A histidine sits in a loop near the N-terminus of a DUF397 domain-containing protein from Streptosporangiales, its ring able both to pack and to hydrogen-bond. That protein is our target, and the binder is an antibody Fv. Every structure and binding verdict here comes from computation, with nothing measured.

Target: MTRSPALDHAYWHSCNGGQCVEVAVLDGKVWVRGSQDADGAVLPFSVDEWSDFIRGVKDGRFDLERLAPGA

Starting antibody: VH: QVQLLESGGKLVKPGGSLRLSCAASGFTFSDHDMIWIRQAPGKGLEWISYINALDDFSIYADSLMGRFTISRDNAKNSLYLQMNSLRTEDTAVYYCARQSVEEDSSGLYTPKLAHWGQGTLVTVSS VL: DIVMTQSPLSLPVTPGEPASISCRSSQSRRRRRRIRYLEWYLQKPGQSPQLLIYLVSNRASGVPDRFSGSGSGTDFTLKISRVEAEDAGVYYCMQSRNQRYTFGGGTKVEIK

Computed backbone of the complex, before any changes:
Amino acid sequence: MTRSPALDHAYWHSCNGGQCVEVAVLDGKVWVRGSQDADGAVLPFSVDEWSDFIRGVKDGRFDLERLAPGA
Amino acid sequence: QVQLLESGGKLVKPGGSLRLSCAASGFTFSDHDMIWIRQAPGKGLEWISYINALDDFSIYADSLMGRFTISRDNAKNSLYLQMNSLRTEDTAVYYCARQSVEEDSSGLYTPKLAHWGQGTLVTVSS
Amino acid sequence: DIVMTQSPLSLPVTPGEPASISCRSSQSRRRRRRIRYLEWYLQKPGQSPQLLIYLVSNRASGVPDRFSGSGSGTDFTLKISRVEAEDAGVYYCMQSRNQRYTFGGGTKVEIK
């Protein structure tokens, strides 16, 4: 069984117009993938989960120095 | 169970306006993006426009930009198409259709356009 | 700017015989893109289109196994192994990308 295509049906937004995390809105959900077609991995999130994630990003919660073990 | 029912198609003169409706039932309307497709008499299918479930963006076929407006009212389970500056080539049966993404047993997500209304006829003629 | 071209435009078929319908994509740009989401529809006389095949080769719910889809890249085929009278109608291929849709021009299947 071949892997699902990377949901190219959706209109993907990239964070820099190149190879980056890509985000789409489809059927009332927020979808996230890498910019690679071959991976095919696509993750759905609710609008509320996405809103919480974006707030965390704006608060610096996911900055690399905060992701280090023991930080 | 999923039902889509278009209405509002009628005879209008060139340059006129018309608003089509699509009543949805049997599913959570606000969970689905929706589209309009048309078919001129004796001709093939043509996609017209797309509106997301959250009612925050719309997409149009390039040839129709500026003349048609898609909208939705999730509280009324209704999809609309406002058509302005109508031309004889806009004569067609207009269908609404429901976009969906299904997860299969292996966890893969597959878009489908499986549910269509029965259509409403718009005739643009002097 | 993708164009989906079907052939033949008309296909008379004797009941019980096979039928094959082709769908090809083309683009105005130099670089060709592979079509990954390709669907097939049947529109019977007086009816709205009904989904037959999604994701190139998957049969939709309730579609008989005499219908099969195949292909990749830019070339796709719908086959009916043994045509029945209720299979008469116009067949359309459709691709979707970037939440935009493009239909083929249609193939009219007539039962003789």

Numbering runs sequentially along each chain, and antibody residues are marked heavy-chain or light-chain. The histidine is target H9, surrounded by CDR-H3 and the light chain. The heavy chain also covers target L26, D27 and W31. Each design mutates the parent, meaning the best design so far.

Does heavy-chain Y50→I/light-chain Y101→L outperform the parent? Prediction: no, it underperforms badly.

In the parent, heavy-chain Y50 (CDR-H2) grazes target H9 and L26, while light-chain Y101 (CDR-L3) packs against H9. The mutant has no reliable pose. Both replacements stay hydrophobic but give up a flat ring, so shape may matter here.

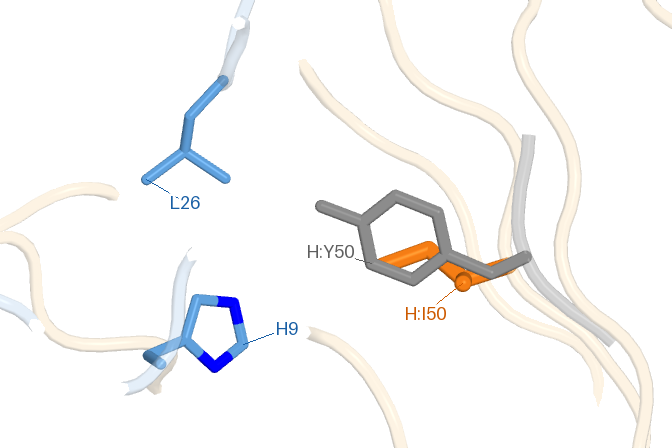
Heavy-chain Y50→I overlaid on the parent's pose near target H9 and L26, with the old side chain gray, the new one orange and target residues blue. Each close-up shows one of several predicted models, with close polar atoms joined by dashes; the text counts only contacts that most of the models share.

Does heavy-chain Y109→R/light-chain L55→P bind more tightly than the parent? Prediction: no, binding is far weaker.

Heavy-chain Y109 (CDR-H3) lies against target W31 and P44, and light-chain L55 (CDR-L2) against P5. The mutant cannot be placed with confidence. Arginine brings charge to a nonpolar patch and proline constrains the backbone, so either could be responsible.

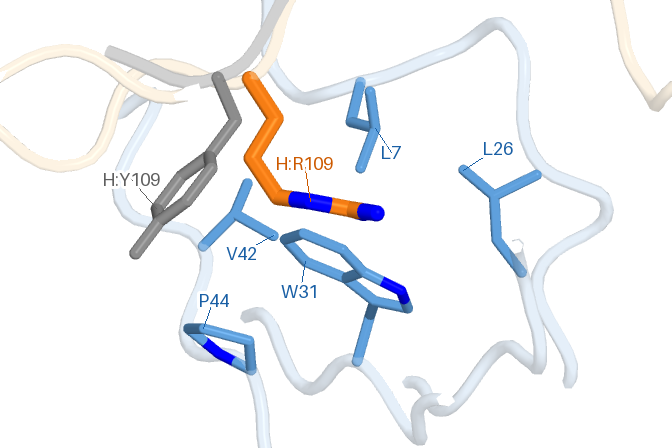
Heavy-chain Y109→R overlaid on the parent's pose near target L7, W31 and P44.

Is heavy-chain D33→L/P111→T a favourable change? Prediction: no, strongly unfavourable.

Heavy-chain D33 (CDR-H1) packs on target L26 and D27 and makes hydrogen bonds with D27 involving both backbones. Heavy-chain P111 (CDR-H3) rests on target L7 and H9. Leucine removes a like-charge pairing with D27, but its side chain cannot hydrogen-bond, and threonine may loosen the loop. No dependable pose emerges.

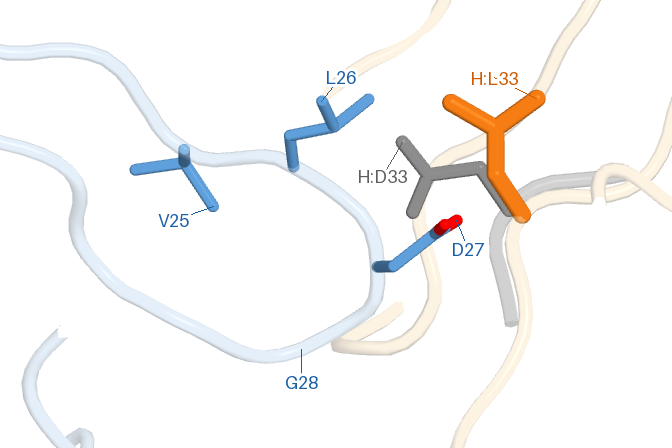
Heavy-chain D33→L overlaid on the parent's pose beside target L26 and D27.

After light-chain R36→V/Y101→H, how well does the antibody bind? Prediction: probably much less well.

Light-chain R36 (CDR-L1) packs on target P5 and forms a salt bridge with D8, which valine cannot do. Histidine at light-chain 101 offers target H9 a smaller ring. The lost charge is a plausible cause, though the pose is too uncertain to check.

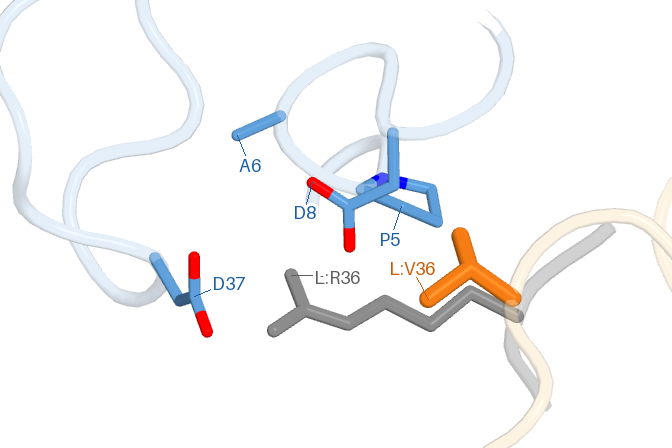
Light-chain R36→V overlaid on the parent's pose near target P5 and D8.

Does heavy-chain Y50→H/light-chain S96→G beat the parent? Prediction: no, it underperforms.

Light-chain S96 (CDR-L3) hydrogen-bonds to target H9, and glycine removes its hydroxyl. Heavy-chain 50 keeps a ring, though a smaller and more polar one. Both changes may loosen the surroundings of H9, but there is no trustworthy pose to inspect.

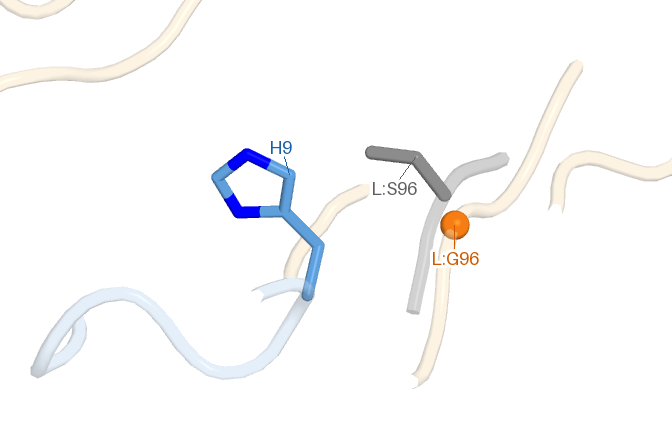
Light-chain S96→G beside target H9.

Does heavy-chain N52→L/V101→I hold the target more tightly? Prediction: no, binding is much weaker.

Heavy-chain N52 (CDR-H2) only brushes target V25. Heavy-chain V101 (CDR-H3) fits against L26 and W31 while its backbone bonds to D27. Isoleucine may crowd that spot, or leucine may upset CDR-H2. The mutant's placement is unresolved.

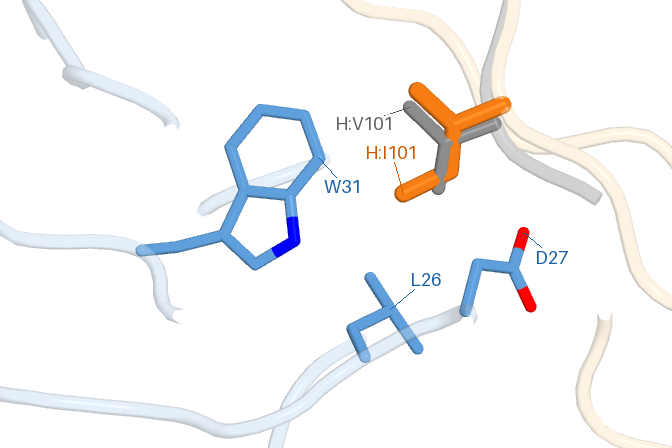
Heavy-chain V101→I near target L26, D27 and W31.

Would light-chain Y37→N/Y101→S help binding? Prediction: no, it is very unfavourable.

Light-chain Y37 (CDR-L1) spreads across target P5, L7, D8 and H9 and hydrogen-bonds to the L7 backbone. Swapping both tyrosines for small polar residues removes much of the surface around H9, and no convincing pose remains. The two effects cannot be separated.

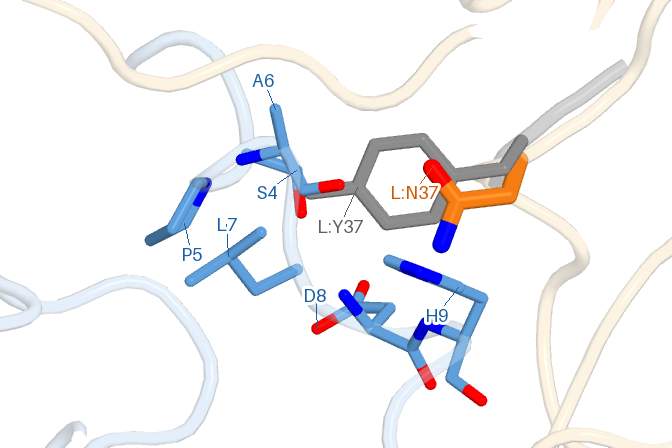
Light-chain Y37→N beside the target stretch from S4 to H9.

How does the antibody fare after heavy-chain V101→N/P111→Y? Prediction: it probably binds far less well.

Asparagine puts a polar amide where valine meets hydrophobic target L26 and W31. Tyrosine is much bulkier than the proline lying against L7 and H9. Either mismatch could explain why the mutant finds no credible pose.

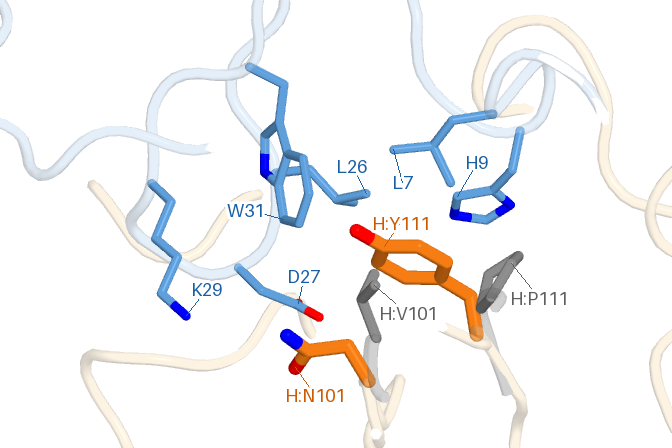
Heavy-chain V101→N/P111→Y overlaid on the parent's pose near target L7, H9, L26 and W31.

Does heavy-chain L108→N/light-chain Y37→T outperform the parent? Prediction: yes, it outperforms, and becomes the new parent.

Heavy-chain L108 (CDR-H3) packs on target R3 and S4, whereas asparagine just skims T2, R3 and S4. Threonine trades the broad contact of light-chain Y37 for a light touch on A6 and H9. The target's loop seems to resettle: heavy-chain V101 gains L7, while heavy-chain P111 and light-chain L55 switch to A6.

Thinner contacts do not obviously explain a gain. Asparagine may suit the polar N-terminus, or threonine may give the loop room.

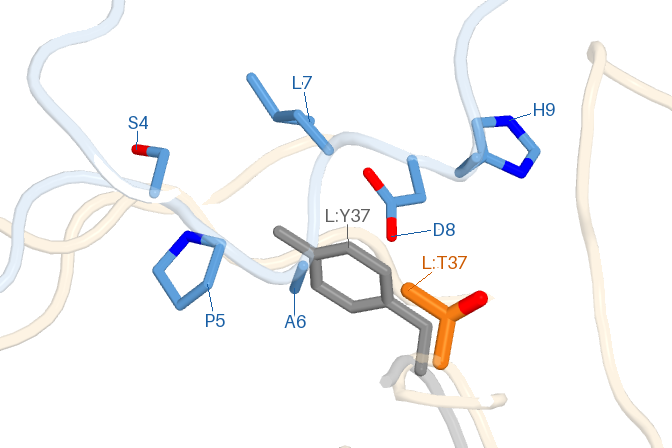
Light-chain Y37→T beside target P5, A6, L7, D8 and H9.

Does heavy-chain Q99→H bind more tightly than this parent? Prediction: yes, it binds more tightly, and the mutation is kept.

In the parent, heavy-chain Q99 (CDR-H3) simply packs on target H9. Histidine keeps that contact, adds L26, and hydrogen-bonds to both H9 and D27. Its rigid ring, with a nitrogen on either side, seems well suited to bridging these two target loops. The gain comes even though light-chain S96 loses its hydrogen bond to H9.

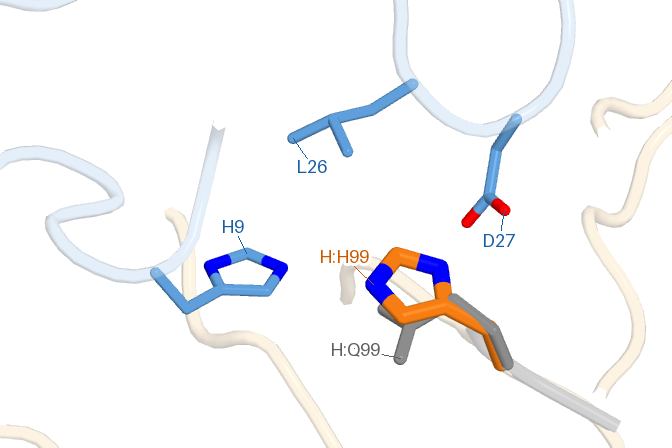
Heavy-chain Q99→H with target H9, L26 and D27.

Is heavy-chain S100→G/P111→H good for binding? Prediction: yes, it is favourable, and both mutations carry forward.

Heavy-chain 100 (CDR-H3) has only marginal contact with target D27, whether serine or glycine. Histidine at heavy-chain 111 keeps proline's packing on H9 but lets go of L7. The contacts leave the improvement unexplained. Gaining a glycine and losing a proline both free the backbone, which might let CDR-H3 settle better.

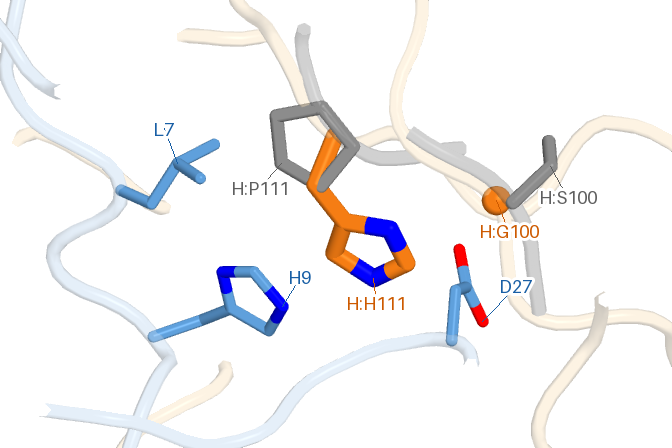
Heavy-chain S100→G/P111→H near target L7, H9 and D27.

After heavy-chain D33→Q, how well does the antibody bind? Prediction: probably much less well.

Glutamine removes the negative charge beside target D27 and can still hydrogen-bond, yet the complex loses any well-defined pose. Since this mutation stands alone, it suggests that aspartate's short reach and bonding geometry are worth more than relief from charge repulsion.

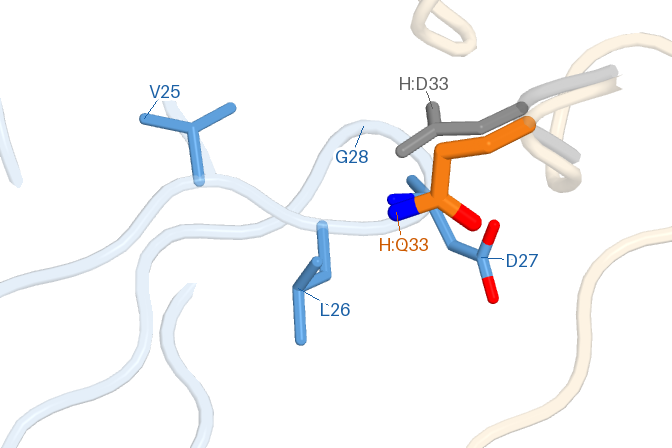
Heavy-chain D33→Q overlaid on the parent's pose near target V25, L26, D27 and G28.

Does heavy-chain Y109→V/H111→T improve on the parent? Prediction: no, it falls far short.

Heavy-chain Y109 covers target L7, W31 and P44. Valine keeps L7 and W31 and adds T2 and a backbone bond to R3, but loses P44. Threonine at heavy-chain 111 stays against H9 and gains a hydrogen bond to it. Elsewhere, heavy-chain H99 loses L26 and heavy-chain N108 loses S4. The new bonds apparently do not make up for the lost ring packing.

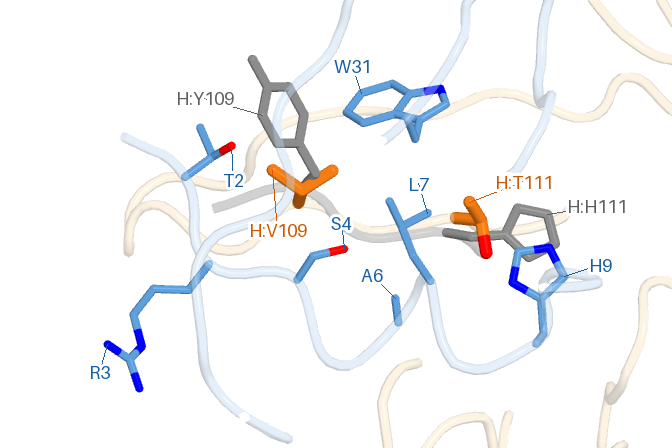
Heavy-chain Y109→V/H111→T near target T2, R3, L7, H9 and W31.

Does heavy-chain Y50→G tighten binding? Prediction: no, binding is far weaker.

The tyrosine only grazes target L26, and glycine makes no lasting contact. The effects spread further: heavy-chain H99 and V101 gain some packing, but light-chain T37 loses target D8 and H9, and heavy-chain N108 loses S4. The ring probably supports the shape of the binding site, which would also fit the earlier isoleucine and histidine designs.

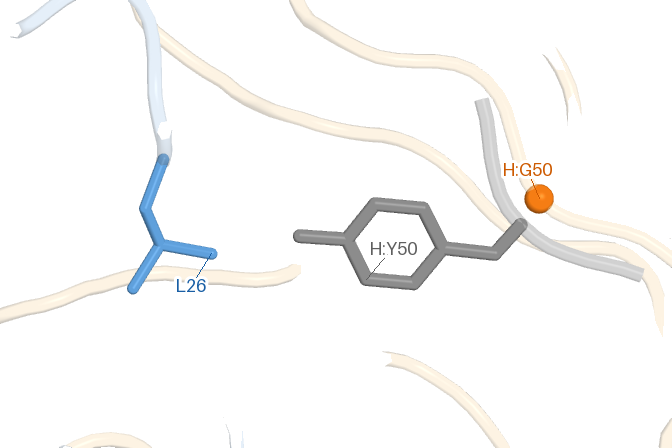
Heavy-chain Y50→G near target L26.

Is heavy-chain G100→A/light-chain Y101→H a favourable change? Prediction: no, markedly unfavourable.

Alanine, like glycine, hardly meets target D27, and histidine loses the faint contact of light-chain Y101 with H9. Heavy-chain H111 gains a hydrogen bond to H9, but heavy-chain H99 stops packing on D27 and heavy-chain N108 leaves S4. These shifts are small for such a drop, so the cause may lie in how the antibody's own loops fit together.

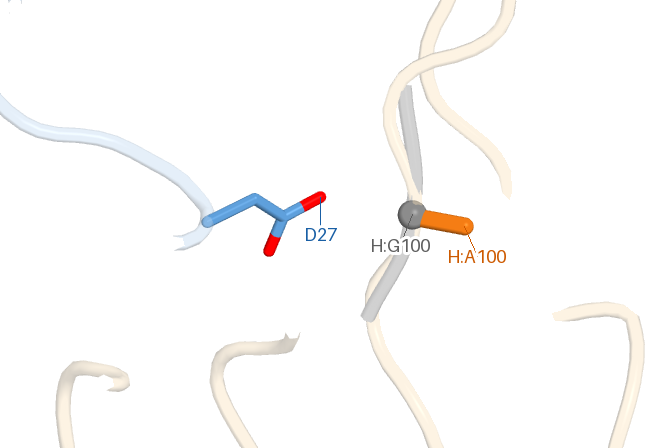
Heavy-chain G100→A beside target D27.

What happens to binding after heavy-chain D33→Y/light-chain R36→K? Prediction: it is probably much worse.

Tyrosine puts a large ring where aspartate sits against target L26 and D27. In this parent, light-chain R36 forms salt bridges with target D8 and D39 and bonds to the A38 backbone. Lysine keeps the charge but lacks arginine's broad hydrogen-bonding head. With no reliable pose, both mutations remain suspects.

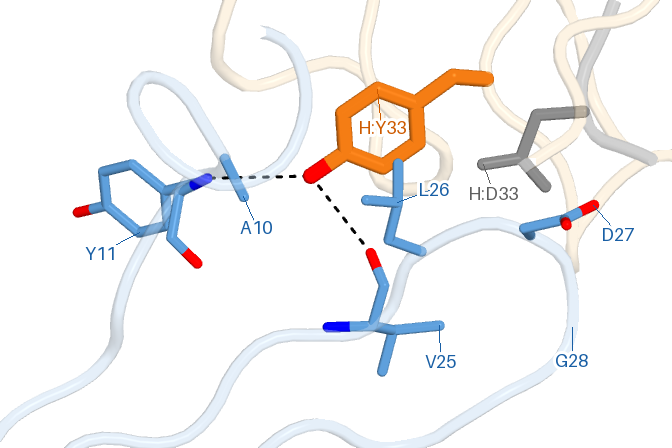
Heavy-chain D33→Y overlaid on the parent's pose near target Y11, L26 and D27.

The best design overall carries heavy-chain Q99→H/S100→G/L108→N/P111→H and light-chain Y37→T. It is predicted to bind far better than the starting antibody, with moderate confidence in the modelled interface.

Final antibody: VH: QVQLLESGGKLVKPGGSLRLSCAASGFTFSDHDMIWIRQAPGKGLEWISYINALDDFSIYADSLMGRFTISRDNAKNSLYLQMNSLRTEDTAVYYCARHGVEEDSSGNYTHKLAHWGQGTLVTVSS VL: DIVMTQSPLSLPVTPGEPASISCRSSQSRRRRRRIRTLEWYLQKPGQSPQLLIYLVSNRASGVPDRFSGSGSGTDFTLKISRVEAEDAGVYYCMQSRNQRYTFGGGTKVEIK

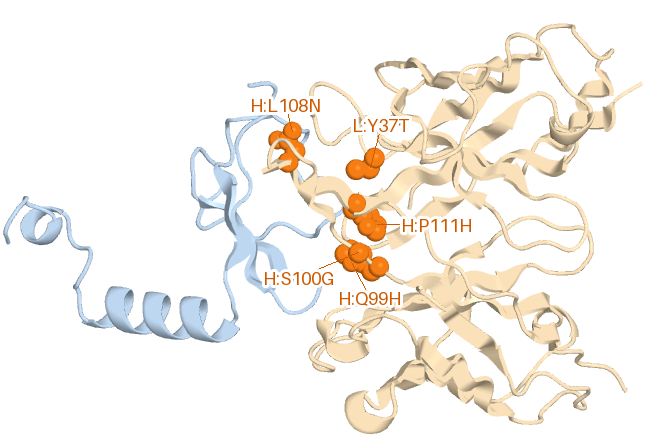
The final complex, with the target pale blue, the antibody pale orange and the mutated side chains as orange spheres.

So what does this target want? The predictions favor a binder that surrounds target H9 and links it to D27. Histidine at heavy-chain 99 makes that link and is the only gain traced to a single mutation. Heavy-chain H111 and light-chain T37 pack on H9, light-chain N98 and Q99 bond to its backbone, and a short aspartate at heavy-chain 33 secures D27.

The hydrophobic patch of target L7, W31 and P44 appears to suit a compact valine at heavy-chain 101 and a tyrosine at heavy-chain 109. Acidic target D8 and D39 pair with arginine at light-chain 36. Asparagine at heavy-chain 108 hydrogen-bonds to target S4 in the final model, though it arrived with a partner mutation, as did glycine at heavy-chain 100.

The predictions argue against replacing heavy-chain D33 to relieve its charge, or stripping heavy-chain Y50 because it makes so little contact. Every design that replaces light-chain Y101 or heavy-chain V101 or Y109 also fares worse, although each includes a second mutation, so keeping them is the cautious choice.